# Varying a minibinder against a DUF6593 protein

The binder covers a patch of β-strands, the loops around them and the N-terminal stretch of its target, a DUF6593 domain-containing protein from Agaricomycetes. This surface mixes hydrophobic and charged side chains with exposed backbone.

Target sequence: MLPTLGMPYFLEDKSGTLLGSEFVDVNDRMRLGFRCTLRDVHRTAYMIYDLTMPSQGAYSFPVATLDYGANNALGTVIFSGRGSMPMSQYLSKMSPFGSSKNRKFIASDGQEYRWSWRGRENFEWMCLNASGYLVAYYNLKLAGEPPYPGSSGCMLTVDESYPHLAVELLTSLLIMRHIAEHNL

Starting minibinder, 65 residues: SEERKRRLKRNFNQLLDEQKQQFVDQVLEFAASGPSAEEVRAAIEEVFGPFGLSVKDFYELKEKL

Predicted structure:
Amino acid sequence: MLPTLGMPYFLEDKSGTLLGSEFVDVNDRMRLGFRCTLRDVHRTAYMIYDLTMPSQGAYSFPVATLDYGANNALGTVIFSGRGSMPMSQYLSKMSPFGSSKNRKFIASDGQEYRWSWRGRENFEWMCLNASGYLVAYYNLKLAGEPPYPGSSGCMLTVDESYPHLAVELLTSLLIMRHIAEHNL
Amino acid sequence: SEERKRRLKRNFNQLLDEQKQQFVDQVLEFAASGPSAEEVRAAIEEVFGPFGLSVKDFYELKEKL
Repeated sequence: MLPTLGMPYFLEDKSGTLLGSEFVDVNDRMRLGFRCTLRDVHRTAYMIYDLTMPSQGAYSFPVATLDYGANNALGTVIFSGRGSMPMSQYLSKMSPFGSSKNRKFIASDGQEYRWSWRGRENFEWMCLNASGYLVAYYNLKLAGEPPYPGSSGCMLTVDESYPHLAVELLTSLLIMRHIAEHNL
Repeated sequence: SEERKRRLKRNFNQLLDEQKQQFVDQVLEFAASGPSAEEVRAAIEEVFGPFGLSVKDFYELKEKL
């Protein structure tokens, strides 16, 4: 019978903002969420949740936490089962002379990935593996598109071979977008 | 629904041309193995239907790429 490529995970960003959202696969294979869980003058924290199989306690067990410092400064990222690390060490610049919007990280699979800003037309963020393969990307709503009821029109697309990294890809994307929004 | 089909088609159109070509090539390789015209049409529907794309959409895409 005909062998088929797997369908990418088209995770529609419901809000399009960094204040909280859900990322829902168009074909209902995955649902991730994040929301603010602490805000005061010294820090702002967000928790990321895997909501794919919603059950009692889904919002009680974050899969990752973003803990920003005062004045939106970078702080700590925490992954369930991997502990914590400074965001600036987790997502490090490609070089001392490089853009803050071009950073690399070592994922849970031990491999290196890199985020870059507007690497191609209509791609706000692109994530490549060490071999230069595009594993994920984030698009904004295209100009001239009609409104998206219940969604922003922004989307995180994850390659069909990389759903095991989806939480980490979303978490790292949120940090990159935070860096860009606050000129860090 | 028609909105869902539009969103699926939009999502496919935002793929890189290299990714789109891989889906097209999957059908072309199958077609080269000698199946009937109806089997080829069914393969197109199996591969592209999940994106909300028709058989006509497939041929237009093939020509564009």

Nothing here is measured: every structure and every effect on binding is a computed prediction. Each trial alters the template, the best design so far, and is compared with it. Substitutions always refer to the binder.

## Trial 1

Is the variant with R4K and L16P predicted to enhance binding?

Prediction: Yes, greatly, and it becomes the template. In binder helix 1, Lys4 keeps the hydrogen bond to target Asn27 and rests against target Val26 instead of bonding to its backbone. In the binder's loop, Pro16 retains leucine's contacts with target Phe123 and Leu134, but not Arg120. Proline may stiffen the loop, though neither substitution can be credited alone.

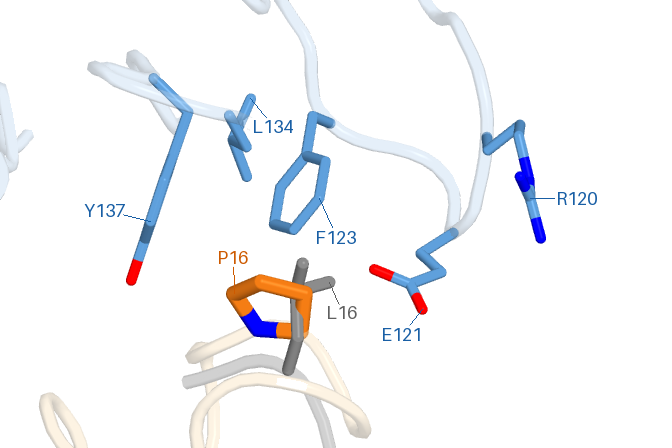
L16P near target Arg120, Phe123 and Leu134, with the old side chain gray, the new one orange and target residues blue. These views use one predicted model apiece and draw its polar contacts as dashes; the text follows the consensus of the predictions, so the two can differ.

## Trial 2

Is F23N expected to raise or lower affinity?

Prediction: It should lower it, so the template stays. Phe23, in binder helix 2, lies against target Leu5, whereas asparagine finds no lasting partner. It is probably too short and polar for this hydrophobic spot.

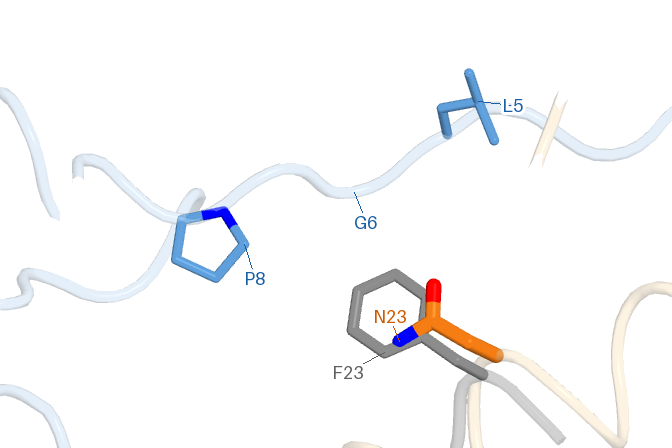
F23N beside target Leu5, Gly6 and Pro8.

## Trial 3

Which way does modelled affinity move with K4L?

Prediction: Sharply downward, so the template keeps Lys4. The variant cannot be placed reliably on the target, leaving its contacts unknown. Leucine's side chain cannot reproduce the hydrogen bond to target Asn27, which may contribute.

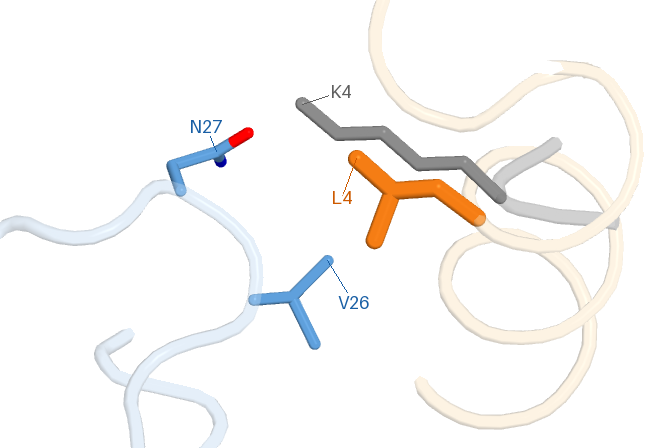
K4L laid onto the template's pose, beside target Val26 and Asn27.

## Trial 4

Could R10L weaken the computed interaction?

Prediction: Yes, it likely does, and the template is unchanged. Arg10, in binder helix 1, forms a salt bridge with target Glu145, lies against Tyr148, and hydrogen-bonds to both that tyrosine and the Gly153 backbone. Leucine merely grazes Tyr148, and binder Gln14 loses contact with target Asn139. Losing this polar network plausibly explains the decline.

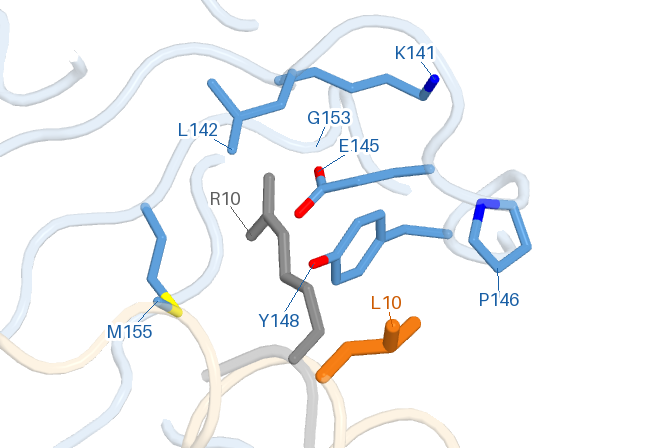
R10L among target Glu145, Tyr148 and Gly153.

## Trial 5

Should we expect F12V with Q14R to boost binding?

Prediction: No, expect a steep decline, and neither is kept. In the template's first helix, Phe12 brushes target Phe10 and Gln14 meets target Asn139. The variant has no dependable pose, so contacts cannot show whether the smaller valine, the charged arginine or both are responsible.

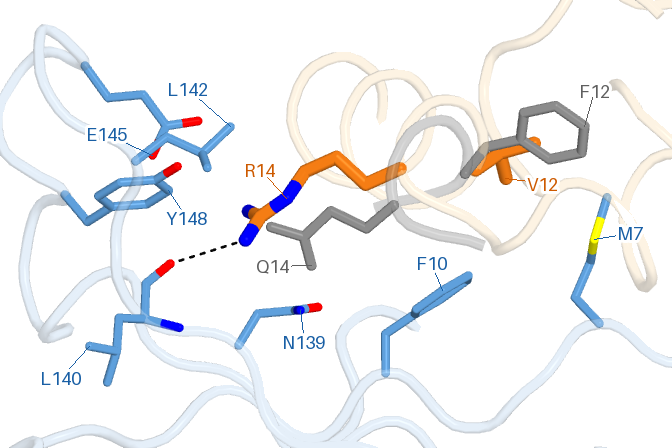
F12V and Q14R with target Met7, Phe10 and Asn139.

## Trial 6

Does R10Q with Q14F reduce the binder's predicted hold on the target?

Prediction: Yes, severely, so the template stands. No trustworthy binding arrangement emerges. Neutral glutamine cannot form the salt bridge to target Glu145, and phenylalanine replaces a polar neighbour of target Asn139 with a bulky ring. Either could matter.

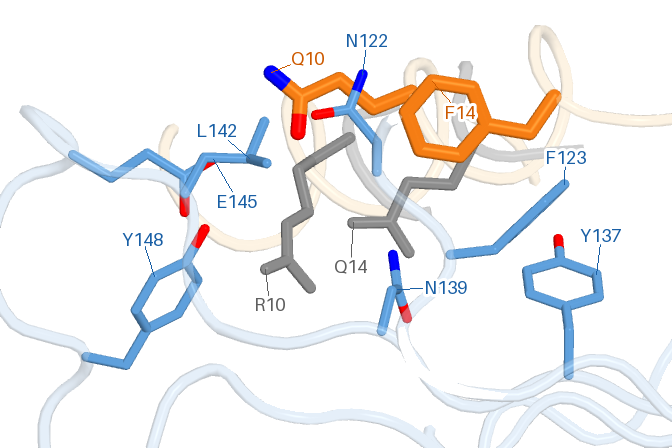
R10Q and Q14F with target Asn139, Glu145 and Tyr148.

## Trial 7

Is the R10W variant predicted to enhance binding?

Prediction: No, it greatly reduces binding and is set aside. Tryptophan trades arginine's polar network for packing against target Asn122, Asn139 and Leu142, and the binder shifts. Binder Arg7 switches its salt bridge from target Glu12 to Glu145 and bonds to the Gly153 backbone, while binder Pro16 leaves target Phe123. Arg7 thus inherits some of Arg10's partners, apparently without making up the loss.

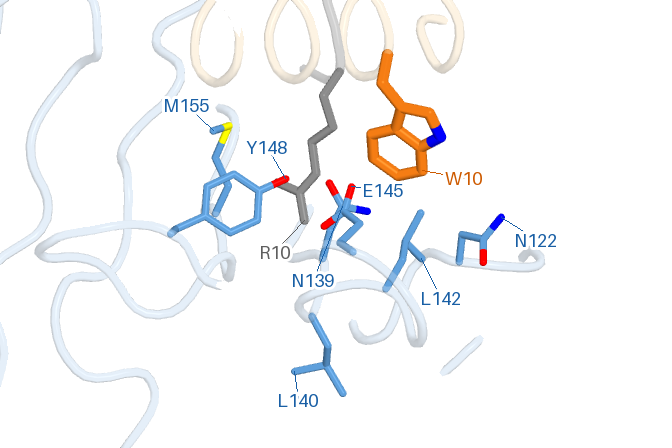
R10W near target Asn122, Asn139 and Leu142.

## Trial 8

Is R10Y expected to be affinity-enhancing or affinity-reducing?

Prediction: Strongly reducing, so the template retains Arg10. Tyrosine lies against target Leu142, Glu145 and Tyr148 but makes none of arginine's polar bonds. Together with leucine and tryptophan, it suggests that packing cannot replace charge and hydrogen bonding here.

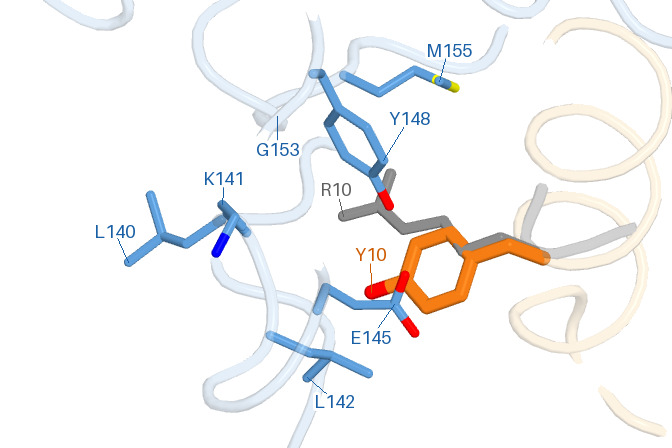
R10Y near target Leu142, Glu145 and Tyr148.

## Trial 9

In which direction do F12L and E46H together move computed affinity?

Prediction: Far downward, and both are dropped. In the template, Phe12 only skims target Phe10, and Glu46 in helix 3 only skims target Leu2. These light contacts do not explain the result, and the variant's placement is uncertain. Binder Phe12 might support the fold, but it is never changed alone.

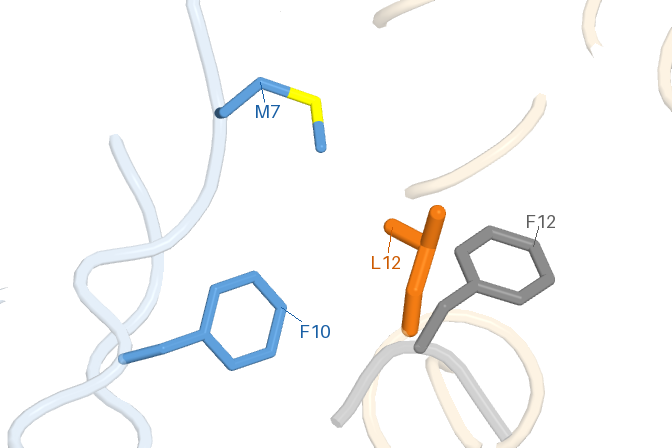
F12L beside target Met7 and Phe10.

## Trial 10

Could F23Y weaken the modelled interaction?

Prediction: Unlikely; it should strengthen it, and Tyr23 joins the template. The ring still rests on target Leu5, and the residue gains a hydrogen bond to the backbone of target Gly6. Unlike asparagine, tyrosine seems to supply a polar group while preserving reach and hydrophobic contact.

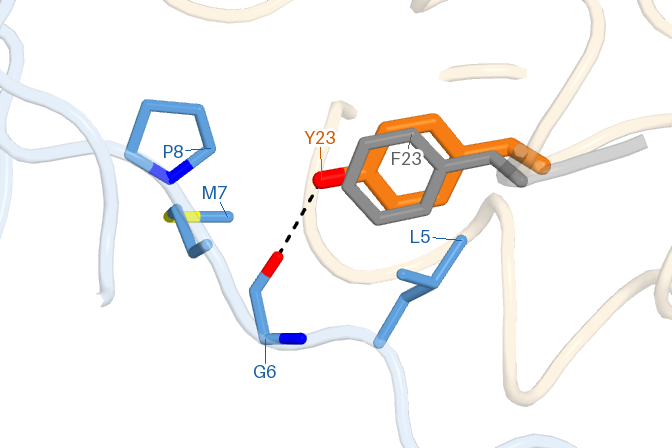
F23Y beside target Leu5 and Gly6.

## Trial 11

Should we expect Q26R to boost binding?

Prediction: No, expect a decline, so the template keeps Gln26 in helix 2. Both side chains sit against target Pro3 and Leu5. Elsewhere, binder Leu8 loses contact with target Met7, which may contribute, but the local contacts offer no explanation.

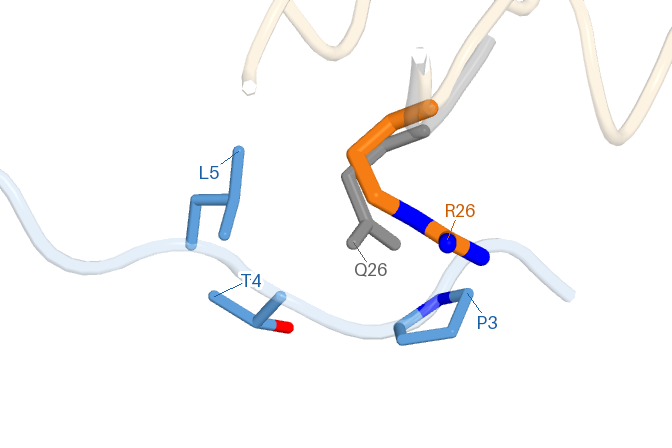
Q26R along target Pro3, Thr4 and Leu5.

## Trial 12

Does F30M loosen the binder's predicted hold on the target?

Prediction: No, the hold is about the same, and the template keeps Phe30. This helix 2 ring touches target Leu2, whereas methionine makes no persistent contact. Binder Glu29 now meets Leu2 and binder Gln26 meets target Thr4, perhaps compensating.

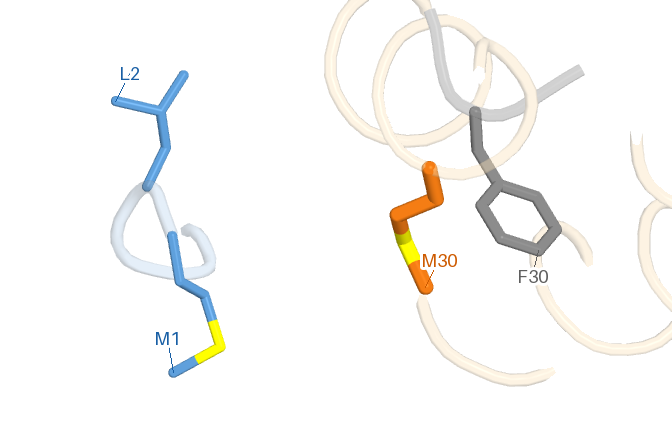
F30M near target Met1 and Leu2.

## Trial 13

Is the K4Y variant predicted to enhance binding?

Prediction: No, it reduces binding, and the template stays. Tyrosine leaves target Val26 and Asn27 for Glu12 and Tyr148. The binder shifts, its Leu8 losing target Met7 and Val26, and its Arg7 losing a bond to the target's Pro149 backbone. Taken with K4L, this suggests that a long, flexible hydrogen-bond donor suits position 4.

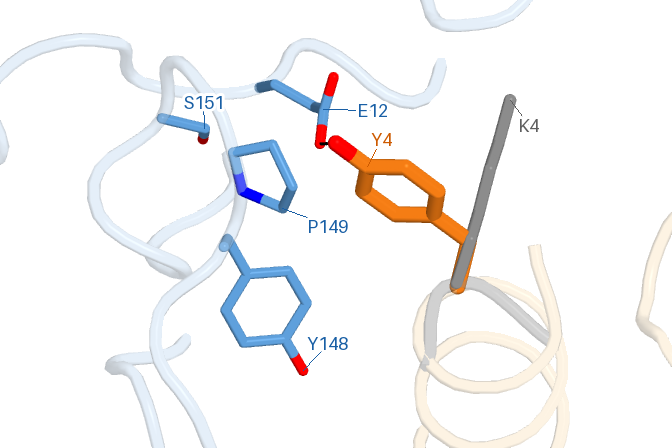
K4Y near target Glu12 and Tyr148, with the old binder laid onto the new pose.

## Trial 14

Is L15W with F51Y expected to raise or lower affinity?

Prediction: The pair should lower it and is not carried forward. In the binder's loop, Trp15 gives up target Phe10 for contact with Leu134 and a hydrogen bond to Tyr137. In binder helix 3, Tyr51 keeps target Pro8 and bonds to Glu160, but loses Met7 and Phe10. The pose moves, separating binder Lys4 from target Asn27 and breaking binder Arg7's salt bridge to target Glu12. The new bonds apparently fail to repay these losses, though each substitution's share is unknown.

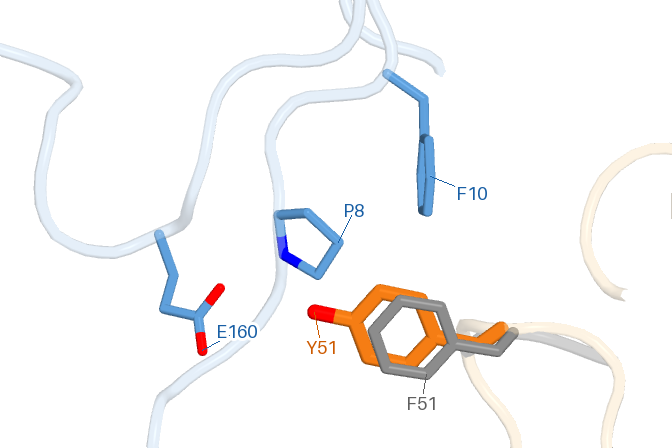
F51Y near target Pro8, Phe10 and Glu160, with the old binder laid onto the new pose.

## Trial 15

Which way does modelled affinity move with N11G?

Prediction: Sharply upward, and Gly11 enters the template. Asn11, in binder helix 1, presses against target Phe10 and Met155, while glycine only brushes these and Tyr137. Binder Arg6 and Arg7 gain contact with target Tyr148, and Arg7 also reaches target Val26, although binder Leu15 and Pro16 lose target Phe10 and Tyr137, respectively. Glycine usually destabilizes helices, but here removing the side chain may let the helix settle closer.

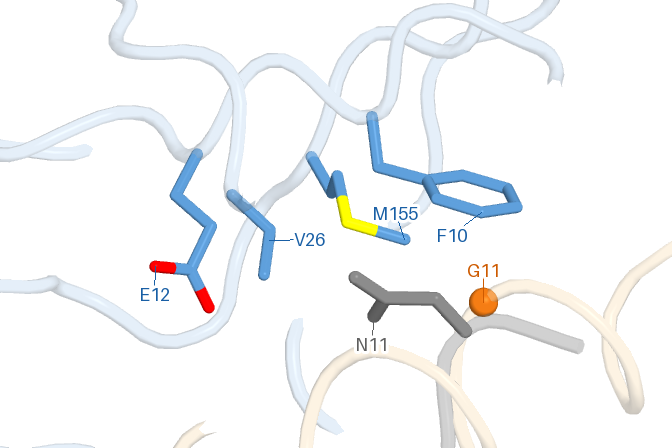
N11G near target Phe10, Val26 and Met155.

## What this target wants

The best design overall carries R4K, N11G, L16P and F23Y, and is predicted to bind far better than the start.

Final sequence: SEEKKRRLKRGFNQLPDEQKQQYVDQVLEFAASGPSAEEVRAAIEEVFGPFGLSVKDFYELKEKL

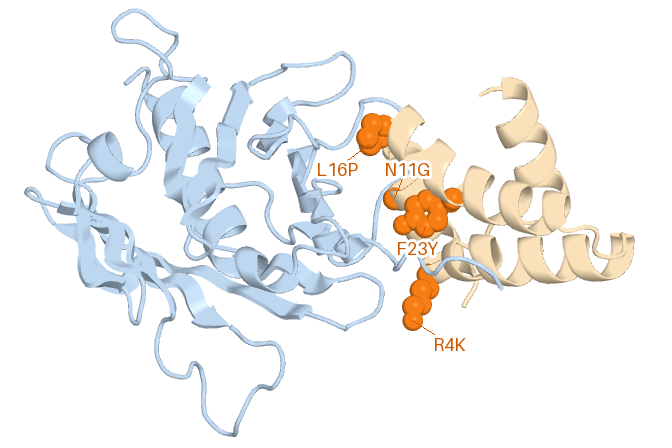
The final complex, with the target pale blue, the binder pale orange and side chains that differ from the start as orange spheres.

In binder helix 1, the predictions favor long, basic side chains: Arg10 for target Glu145, Tyr148 and Gly153, Arg7 for target Glu12, and Lys4 for target Val26 and Asn27. They also favor glycine at position 11, facing the target's strands.

The favored binder covers target Met7 and Phe10 with hydrophobic Leu8 and Phe51, sets Pro16 against target Phe123 and Leu134, and pairs Glu18 with target Arg120. Along the target's N-terminal stretch, the predictions prefer binder Tyr23, with both ring and hydroxyl, and Gln26 over arginine, while position 30 tolerates methionine.

They argue against leucine or aromatic residues at binder positions 4 and 10, and a short polar residue at 23. Changes at 12, 14, 15, 46 and 51 call for caution, although that evidence comes only from paired substitutions.